User: The target is the RNA-binding protein Hfq from Acidobacteriota: MERIEQATQDAFLNAVRRDHISVTVYLVSGIRLIGRIKGFDKYSILLDAGQQEMLIFKHAISTITRPKGESDASHEGPRAPASE

The starting minibinder is: SAYELLRISRLIFGMRRNKREAERSLRELRRYARRFGADEAKVEKALRRLRDLVLERADEPTYEEEKFRIAREIFGEFAKGRPLWRVIFEPLSQ

The predicted pose of the binder on its target:
């Protein structure tokens, strides 16, 4: 179960990183961070928020959302894997 | 660039419970401390705690909490004087 969820997380993170998609990172504290994922590992993600580059540990993340992304235009209805 | 933050994270959290491999990771972390102008004495003290935690205390129920505390100290030293870097540690709340 956890391995399947982790593999889905990795596929999501790879897709948004590869395509330079801007994401919203919701921290468990309730804070929202917006930027592009530059890289990640088992424990953390590297988020480029423009003026700052942030290393965010996954246990601090509630969820990550992307724009609905079949076209160039932003659409509602984000699809993010559960973060844990 | 901040990709070095990911490398440092992997050195700390990916440190193997094997003396030779752990010492290799510690040498890399010491090189980063010098490169970034960190307080090498403070970093070395935290690295010794990390080594002992990984090699001797990995079975303790507080292992993950202690590792994150040590990591926070290390990243704090590396990020001094680097306002473009942020490292976010927040515990899981639910």
């Amino acid at each position: 179960m956890e391995r399947i969820e982790q593999a889905t997380q990795d596929a999501f993170l790879n897709a948004v990183r590869r395509d330079h998609i801007s994401v919203t990172v919701y921290l468990v504290s309730g804070i929202r961070l917006i930027g592009r994922i530059k890289g990640f590992d088992k424990y953390s993600i590297l988020l480029d928020a423009g003026q700052q580059e942030m290393l965010i540990f996954k246990h601090a993340i509630s969820t990550i959302t992307r724009p609905k992304g079949e076209s160039d235009a932003s659409h509602e209805g984000p699809r993010a894997p559960a973060s844990e | 660039s901040a990709y070095e933050l990911l490398r440092i994270s992997r050195l700390i959290f990916g440190m193997r419970r094997n003396k030779r491999e752990a010492e290799r990771s510690l040498r890399e972390l010491r090189r980063y401390a010098r490169r970034f102008g960190a307080d090498e004495a403070k970093v070395e003290k935290a690295l010794r705690r990390l080594r002992d935690l990984v090699l001797e205390r990995a079975d303790e129920p507080t292992y993950e909490e202690e590792k994150f505390r040590i990591a926070r100290e290390i990243f704090g030293e590396f990020a001094k004087g680097r306002p473009l870097w942020r490292v976010i540690f927040e515990p899981l709340s639910q």

Reply: All structures and effects on binding here are a prediction model's presumably reasonable guesses, not measurements.

User: Binder loop residue Phe89 rests against the target's Phe57. True or false: the F89M candidate would outperform the starting sequence in binding.

Reply: False, the two are predicted to tie. Methionine also contacts target Phe57, so an aromatic ring seems dispensable here. The start remains the parent sequence.

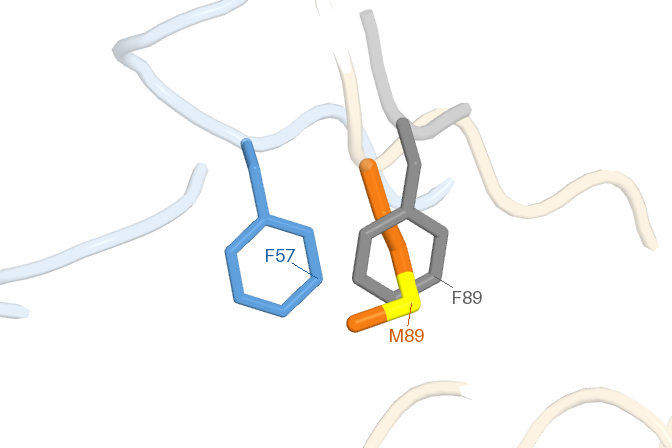
F89M beside target Phe57, with the old side chain gray, the new one orange and the target blue. Throughout, dashed lines are the polar contacts of just the one model drawn; a bond that most other predictions lack is treated as absent in the text.

User: Ile88, in the binder's strand, touches target Ile56 and pairs its backbone with Leu55 and Phe57. With I88Q, would the complex be more or less stable?

Reply: Less stable, as modelled, with no reliable placement of the binder. A polar amide probably suits this hydrophobic patch poorly.

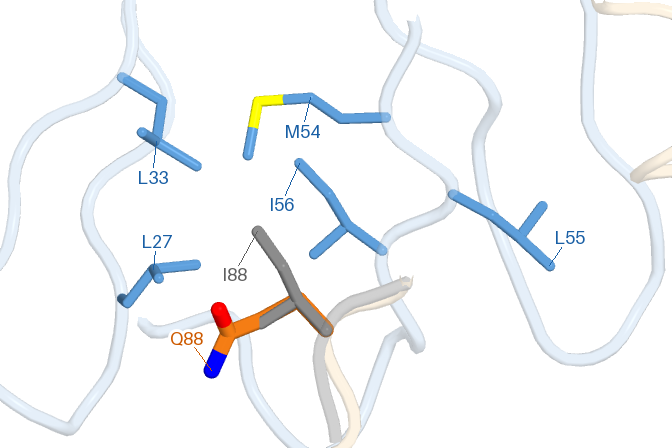
I88Q among target Leu27, Leu33, Met54, Leu55 and Ile56.

User: Binder loop residue Leu84 forms a backbone hydrogen bond with target Glu53. How does L84R look for binding?

Reply: Promising: predicted binding improves. Arginine keeps that bond, adds a salt bridge to Glu53 and hydrogen-bonds to the target backbone at Gly50 and Gln51. Its long, positive side chain appears to suit these oxygen atoms. L84R joins the parent sequence.

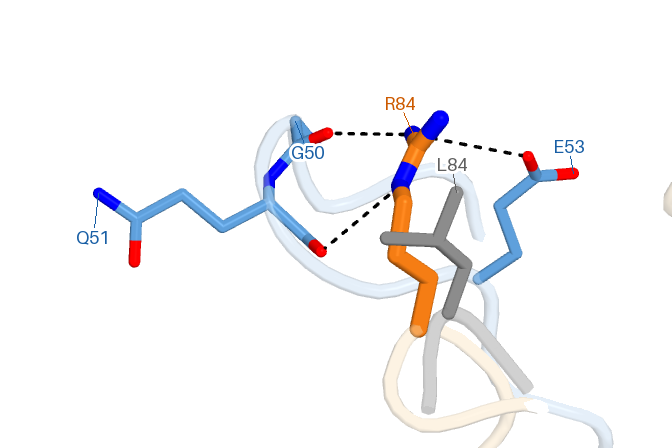
L84R with target Gly50, Gln51 and Glu53.

User: In the binder's helices, Leu5 contacts target Leu46 and Leu55, Ser9 grazes Asp41, Ser44, Leu55 and Phe57, and Phe68 meets Phe57 and His59. True or false: a candidate with L5R, S9L and F68Y would outperform the parent sequence.

Reply: False, it is expected to underperform badly, and no trustworthy arrangement emerges. Placing a charge against the target's leucines is a plausible cause, though the changes are not separated.

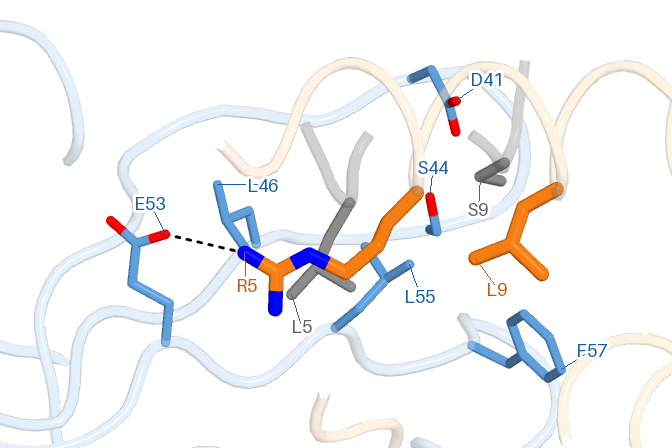
S9L and L5R near target Asp41, Ser44, Leu46, Leu55 and Phe57.

User: Phe13, in the binder's first helix, lies against target Tyr43 and Phe57. Would F13M make the complex more or less stable?

Reply: More stable, by prediction. Methionine retains both contacts and gains a backbone hydrogen bond to target Tyr43, perhaps because its flexibility lets the helix settle better. F13M is carried forward.

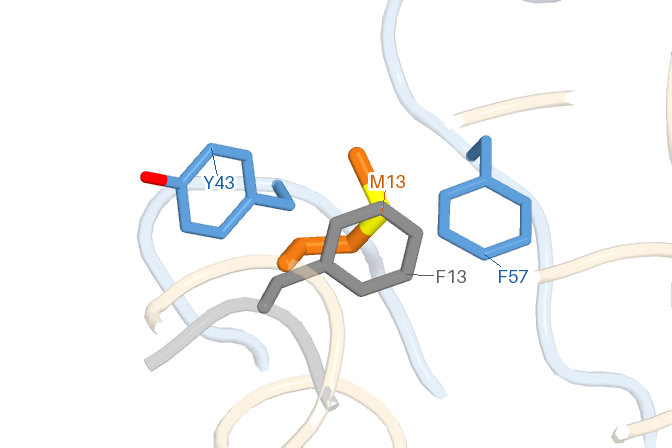
F13M beside target Tyr43 and Phe57.

User: Binder Tyr3 touches target Lys38 and Leu46, binder Lys45 in the third helix has no steady contact, and binder loop residue Glu90 meets target Ala60. How do Y3M, K45R and E90G look?

Reply: Unremarkable, with computed binding about unchanged, so the parent sequence stays. Met3 and Gly90 only brush the old partners, Arg45 stays unengaged, and binder Phe75 leaves target Phe57. The lost packing may matter little.

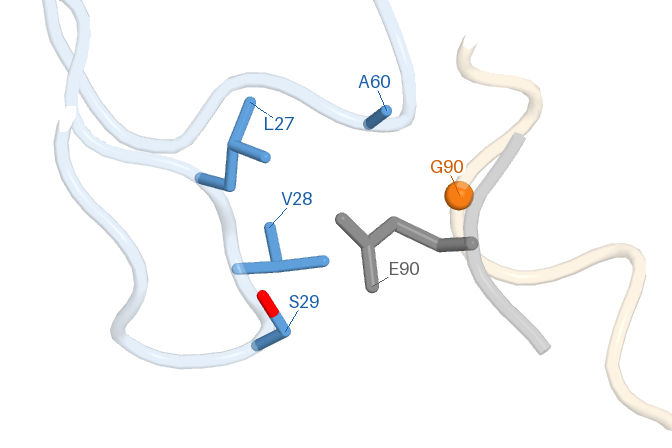
E90G near target Leu27, Val28, Ser29 and Ala60.

User: Binder Phe75, in the fourth helix, covers target Leu55 and Phe57. Binder Arg84 bonds to target Gly50, and the binder strand's Arg86 lies along target Gln52 and Met54. True or false: F75W, R84H and R86K would beat the parent sequence.

Reply: False, this candidate is predicted to underperform. Backbone pairing survives, but Trp75 loses Phe57, His84 loses Gly50 and Lys86 loses Met54. Any of these losses could contribute.

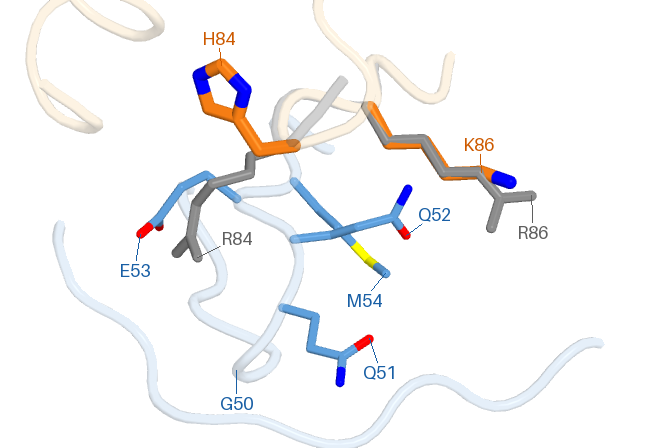
R86K and R84H along target Gly50 through Met54.

User: Binder Ile88 now nestles against target Leu27 as well as Ile56. If I88T went in, would the complex be more or less stable?

Reply: Far less stable, in the prediction. Threonine loses both contacts and the backbone bond to target Phe57, keeping only the bond to Leu55. It branches like isoleucine but is smaller and polar. Together with glutamine, it suggests this site needs hydrophobic bulk.

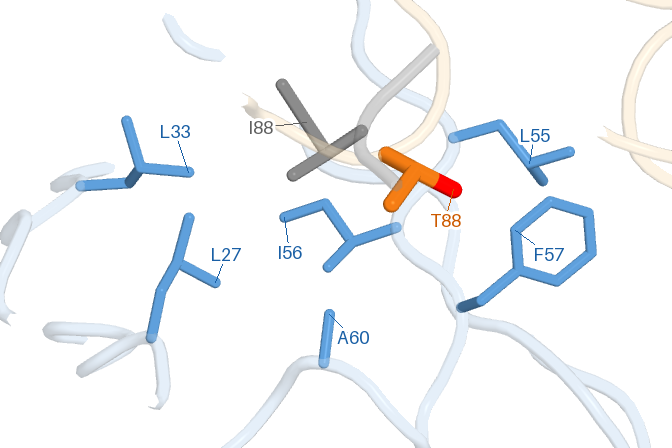
I88T among target Leu27, Leu55, Ile56 and Phe57.

User: Binder Gly14 skims target Tyr43, and binder Phe68 contacts target Phe57 and His59. In the binder's strand, Arg86 pairs with target Glu53 and Leu55, while Val87 touches Leu55 and Phe57. How do G14E, F68M, R86P and V87I look?

Reply: Very poor; predicted binding deteriorates sharply, leaving the binder's position uncertain. Proline lacks the backbone hydrogen needed for strand pairing, making R86P the main suspect, though it is not isolated.

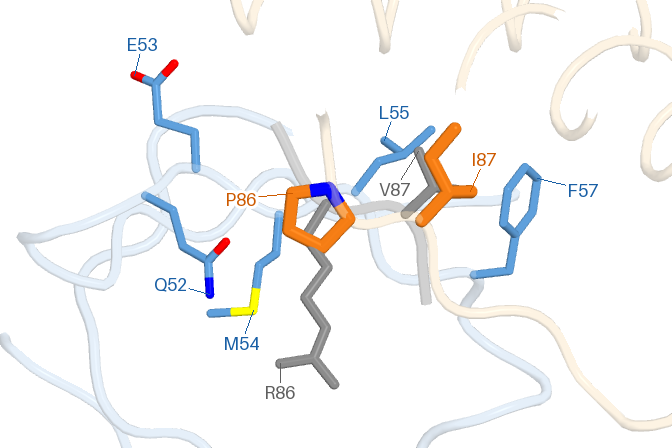
R86P and V87I opposite target Gln52 through Leu55 and Phe57.

User: Binder Phe75 and Phe89 both touch target Phe57, the former also Leu55, and binder Arg84 bonds to target Gly50 and Glu53. True or false: F75I, R84P and F89Y would outperform the parent sequence.

Reply: False, expected binding is far weaker, with no dependable bound structure. Proline cannot donate arginine's hydrogen bonds, which may explain it, although replacing either phenylalanine could also hurt.

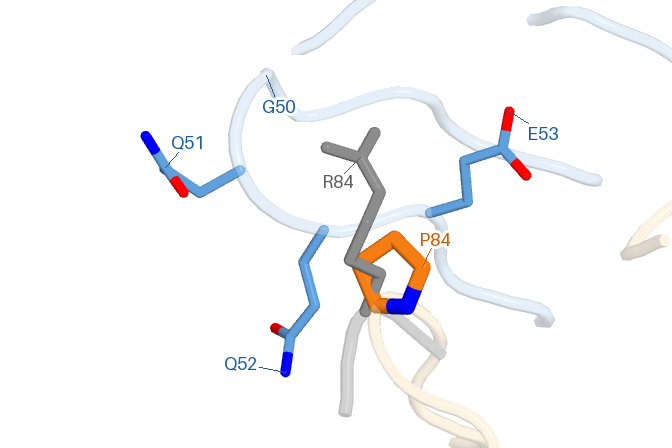
R84P beside target Gly50 through Glu53.

User: Binder Leu6 sits against target Gly39, Phe40, Leu46 and Leu55, and binder Met13 against target Tyr43 and Phe57. The binder's helical Arg20 and Ala41 lack steady contacts. Would L6F, M13F, R20E and A41E make the complex more or less stable?

Reply: Less stable, as computed. Phe6 additionally reaches target Asp41 and Ile45, but Phe13 loses the backbone bond to Tyr43, and binder Ser9 loses a hydrogen bond to target Ser44. The bulkier rings may displace the first helix, so extra contacts need not help.

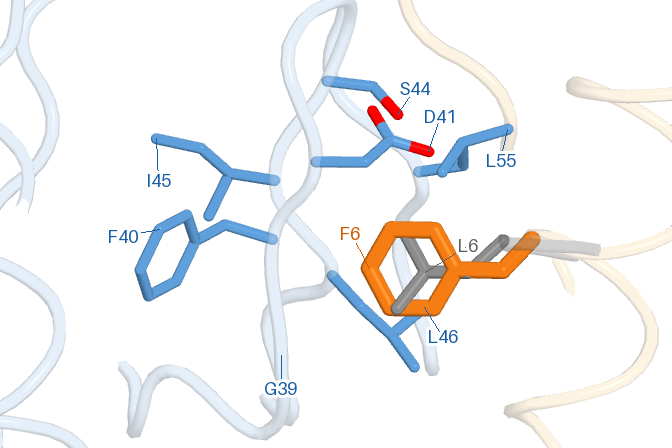
L6F among target Gly39, Phe40, Asp41, Ile45, Leu46 and Leu55.

User: Tyr32, in the binder's second helix, has no lasting target contact, while binder Phe89 and Glu90 touch target Phe57 and Ala60, respectively. How do Y32L, F89M and E90G look?

Reply: Promising: modelled binding improves, and all three enter the parent sequence. Leu32 remains unengaged, Met89 keeps Phe57 and Gly90 skims target His59 and Ala60. Binder Pro91 now touches target Val28 and makes a backbone hydrogen bond to His59, although binder Val87 leaves Phe57. Glycine may let the loop reposition, but F89M and E90G each appear in earlier ties, so no single change earns the credit.

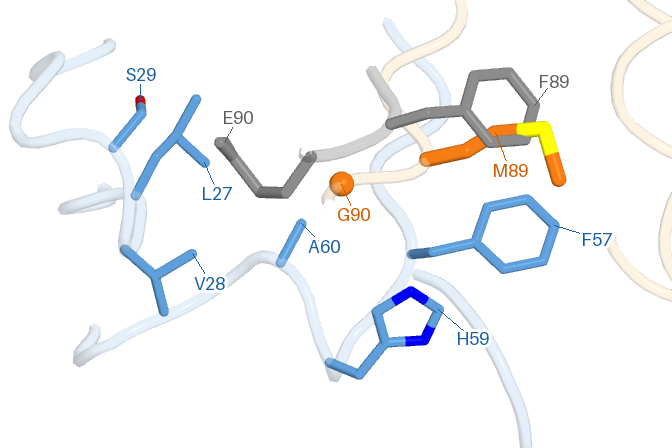
E90G and F89M near target Val28, Phe57, His59 and Ala60.

User: Binder Leu5 and Leu6 cover the patch around target Leu46 and Leu55, binder Ser9 bonds to target Ser44, and binder Phe68 meets target Phe57 and His59. True or false: L5K, L6F, S9A and F68Y would beat the parent sequence.

Reply: False, the candidate is predicted to fall far short and cannot be placed reliably. Lysine again puts a charge against leucines, and alanine cannot make serine's side-chain bond. Either may matter, as may the aromatic changes.

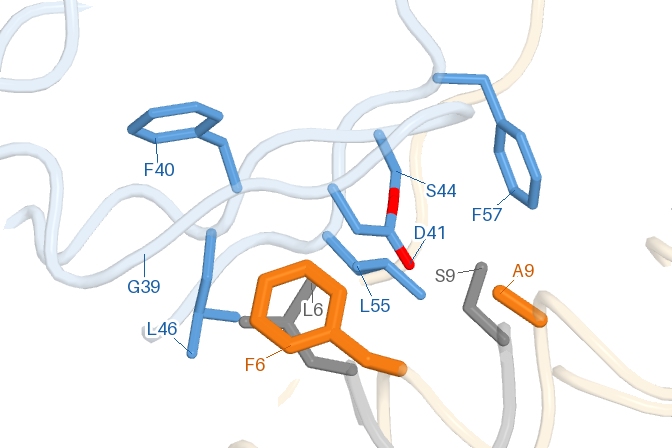
L6F and S9A near target Phe40, Ser44, Leu46 and Leu55.

User: Binder Tyr3 touches target Lys38 and Leu46 and bonds to the Lys38 backbone. The binder's helical Lys42, Glu64 and Ala79 make no steady contact. With Y3M, K42A, E64S and A79E, would the complex be more or less stable?

Reply: More stable, by prediction, so all four are kept. Met3 only grazes the old partners, and the others remain unengaged. Backbone bonds from binder Met13, Pro83 and Pro91 to the target disappear. The contacts do not explain this gain.

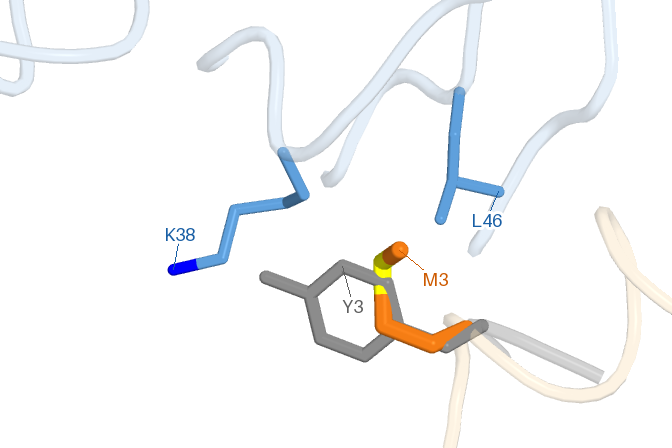
Y3M beside target Lys38 and Leu46.

User: Binder Leu5 contacts target Leu46 and Leu55, and binder Ser9 now just brushes target Ser44, Leu55 and Phe57. Binder Arg84 and Met89 engage target Gly50 and Phe57, respectively. How do L5M, S9V, R84A and M89F look?

Reply: Very poor; computed binding drops steeply. Val9 packs against target Tyr43, Leu55 and Phe57, and Phe89 keeps methionine's contacts. However, Met5 loses Leu46, Ala84 loses Gly50 and binder Phe75 loses Phe57. These losses may outweigh the new packing.

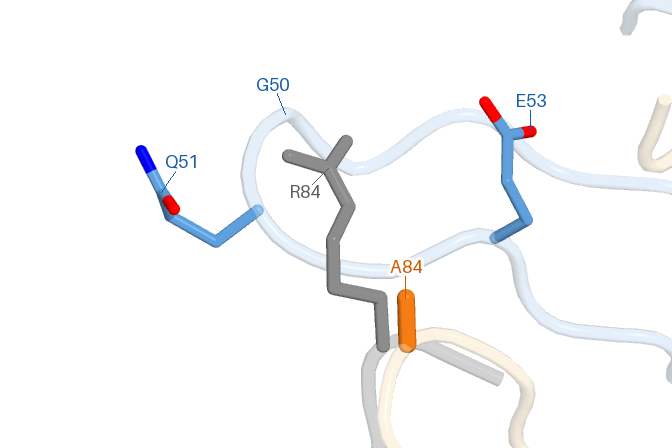
R84A with target Gly50, Gln51 and Glu53.

User: Binder Phe68, Arg84 and Val87 contact target His59, Gly50 and Leu55, respectively. True or false: F68Y, R84F and V87I would outperform the parent sequence.

Reply: False, it is expected to underperform. Tyr68 adds a hydrogen bond to His59 and contact with target Phe57, and Ile87 keeps Leu55, but Phe84 loses the Gly50 bond. That loss is a plausible cause, since every candidate replacing Arg84 fares worse, though always alongside other changes.

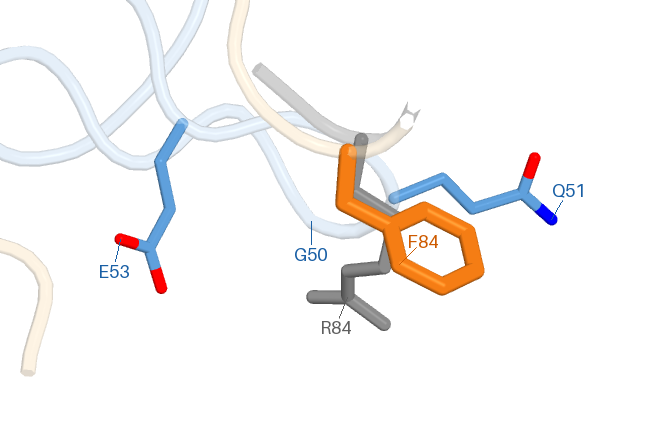
R84F with target Gly50, Gln51 and Glu53.

User: Which design is best overall?

Reply: The one carrying Y3M, F13M, Y32L, K42A, E64S, A79E, L84R, F89M and E90G, which is predicted to bind far better than the start, with a confidently modelled interface: SAMELLRISRLIMGMRRNKREAERSLRELRRLARRFGADEAAVEKALRRLRDLVLERADEPTYSEEKFRIAREIFGEFEKGRPRWRVIMGPLSQ

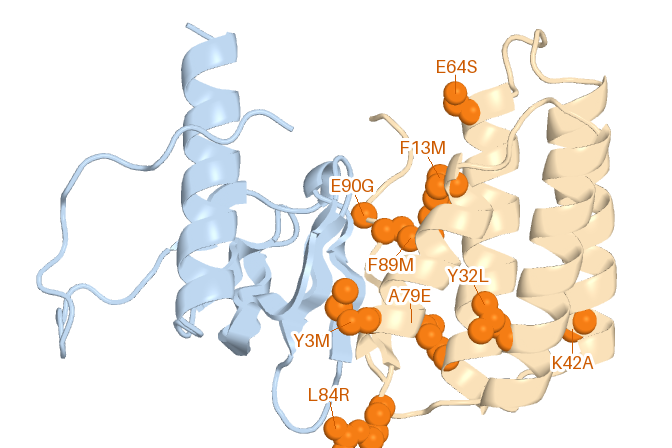
The final complex, with the target pale blue, the binder pale orange and changed side chains as orange spheres.

User: What does this target want from a binder?

Reply: The predictions favor backbone pairing from binder positions 84, 86 and 88 to target Glu53, Leu55 and Phe57. Single changes support arginine at 84, reaching the target's Gly50 backbone, hydrophobic isoleucine at 88, against target Leu27 and Ile56, and methionine at 13, against target Phe57.

They also favor hydrophobic cover for target Leu46, Leu55, Phe57 and His59, supplied by binder Leu5, Leu6, Phe68, Phe75, Val87 and Met89, although that evidence comes mostly from combined changes. They argue against polar side chains at binder position 88 and, less directly, against proline in the pairing segment, positive charge at 5 and extra bulk at 6.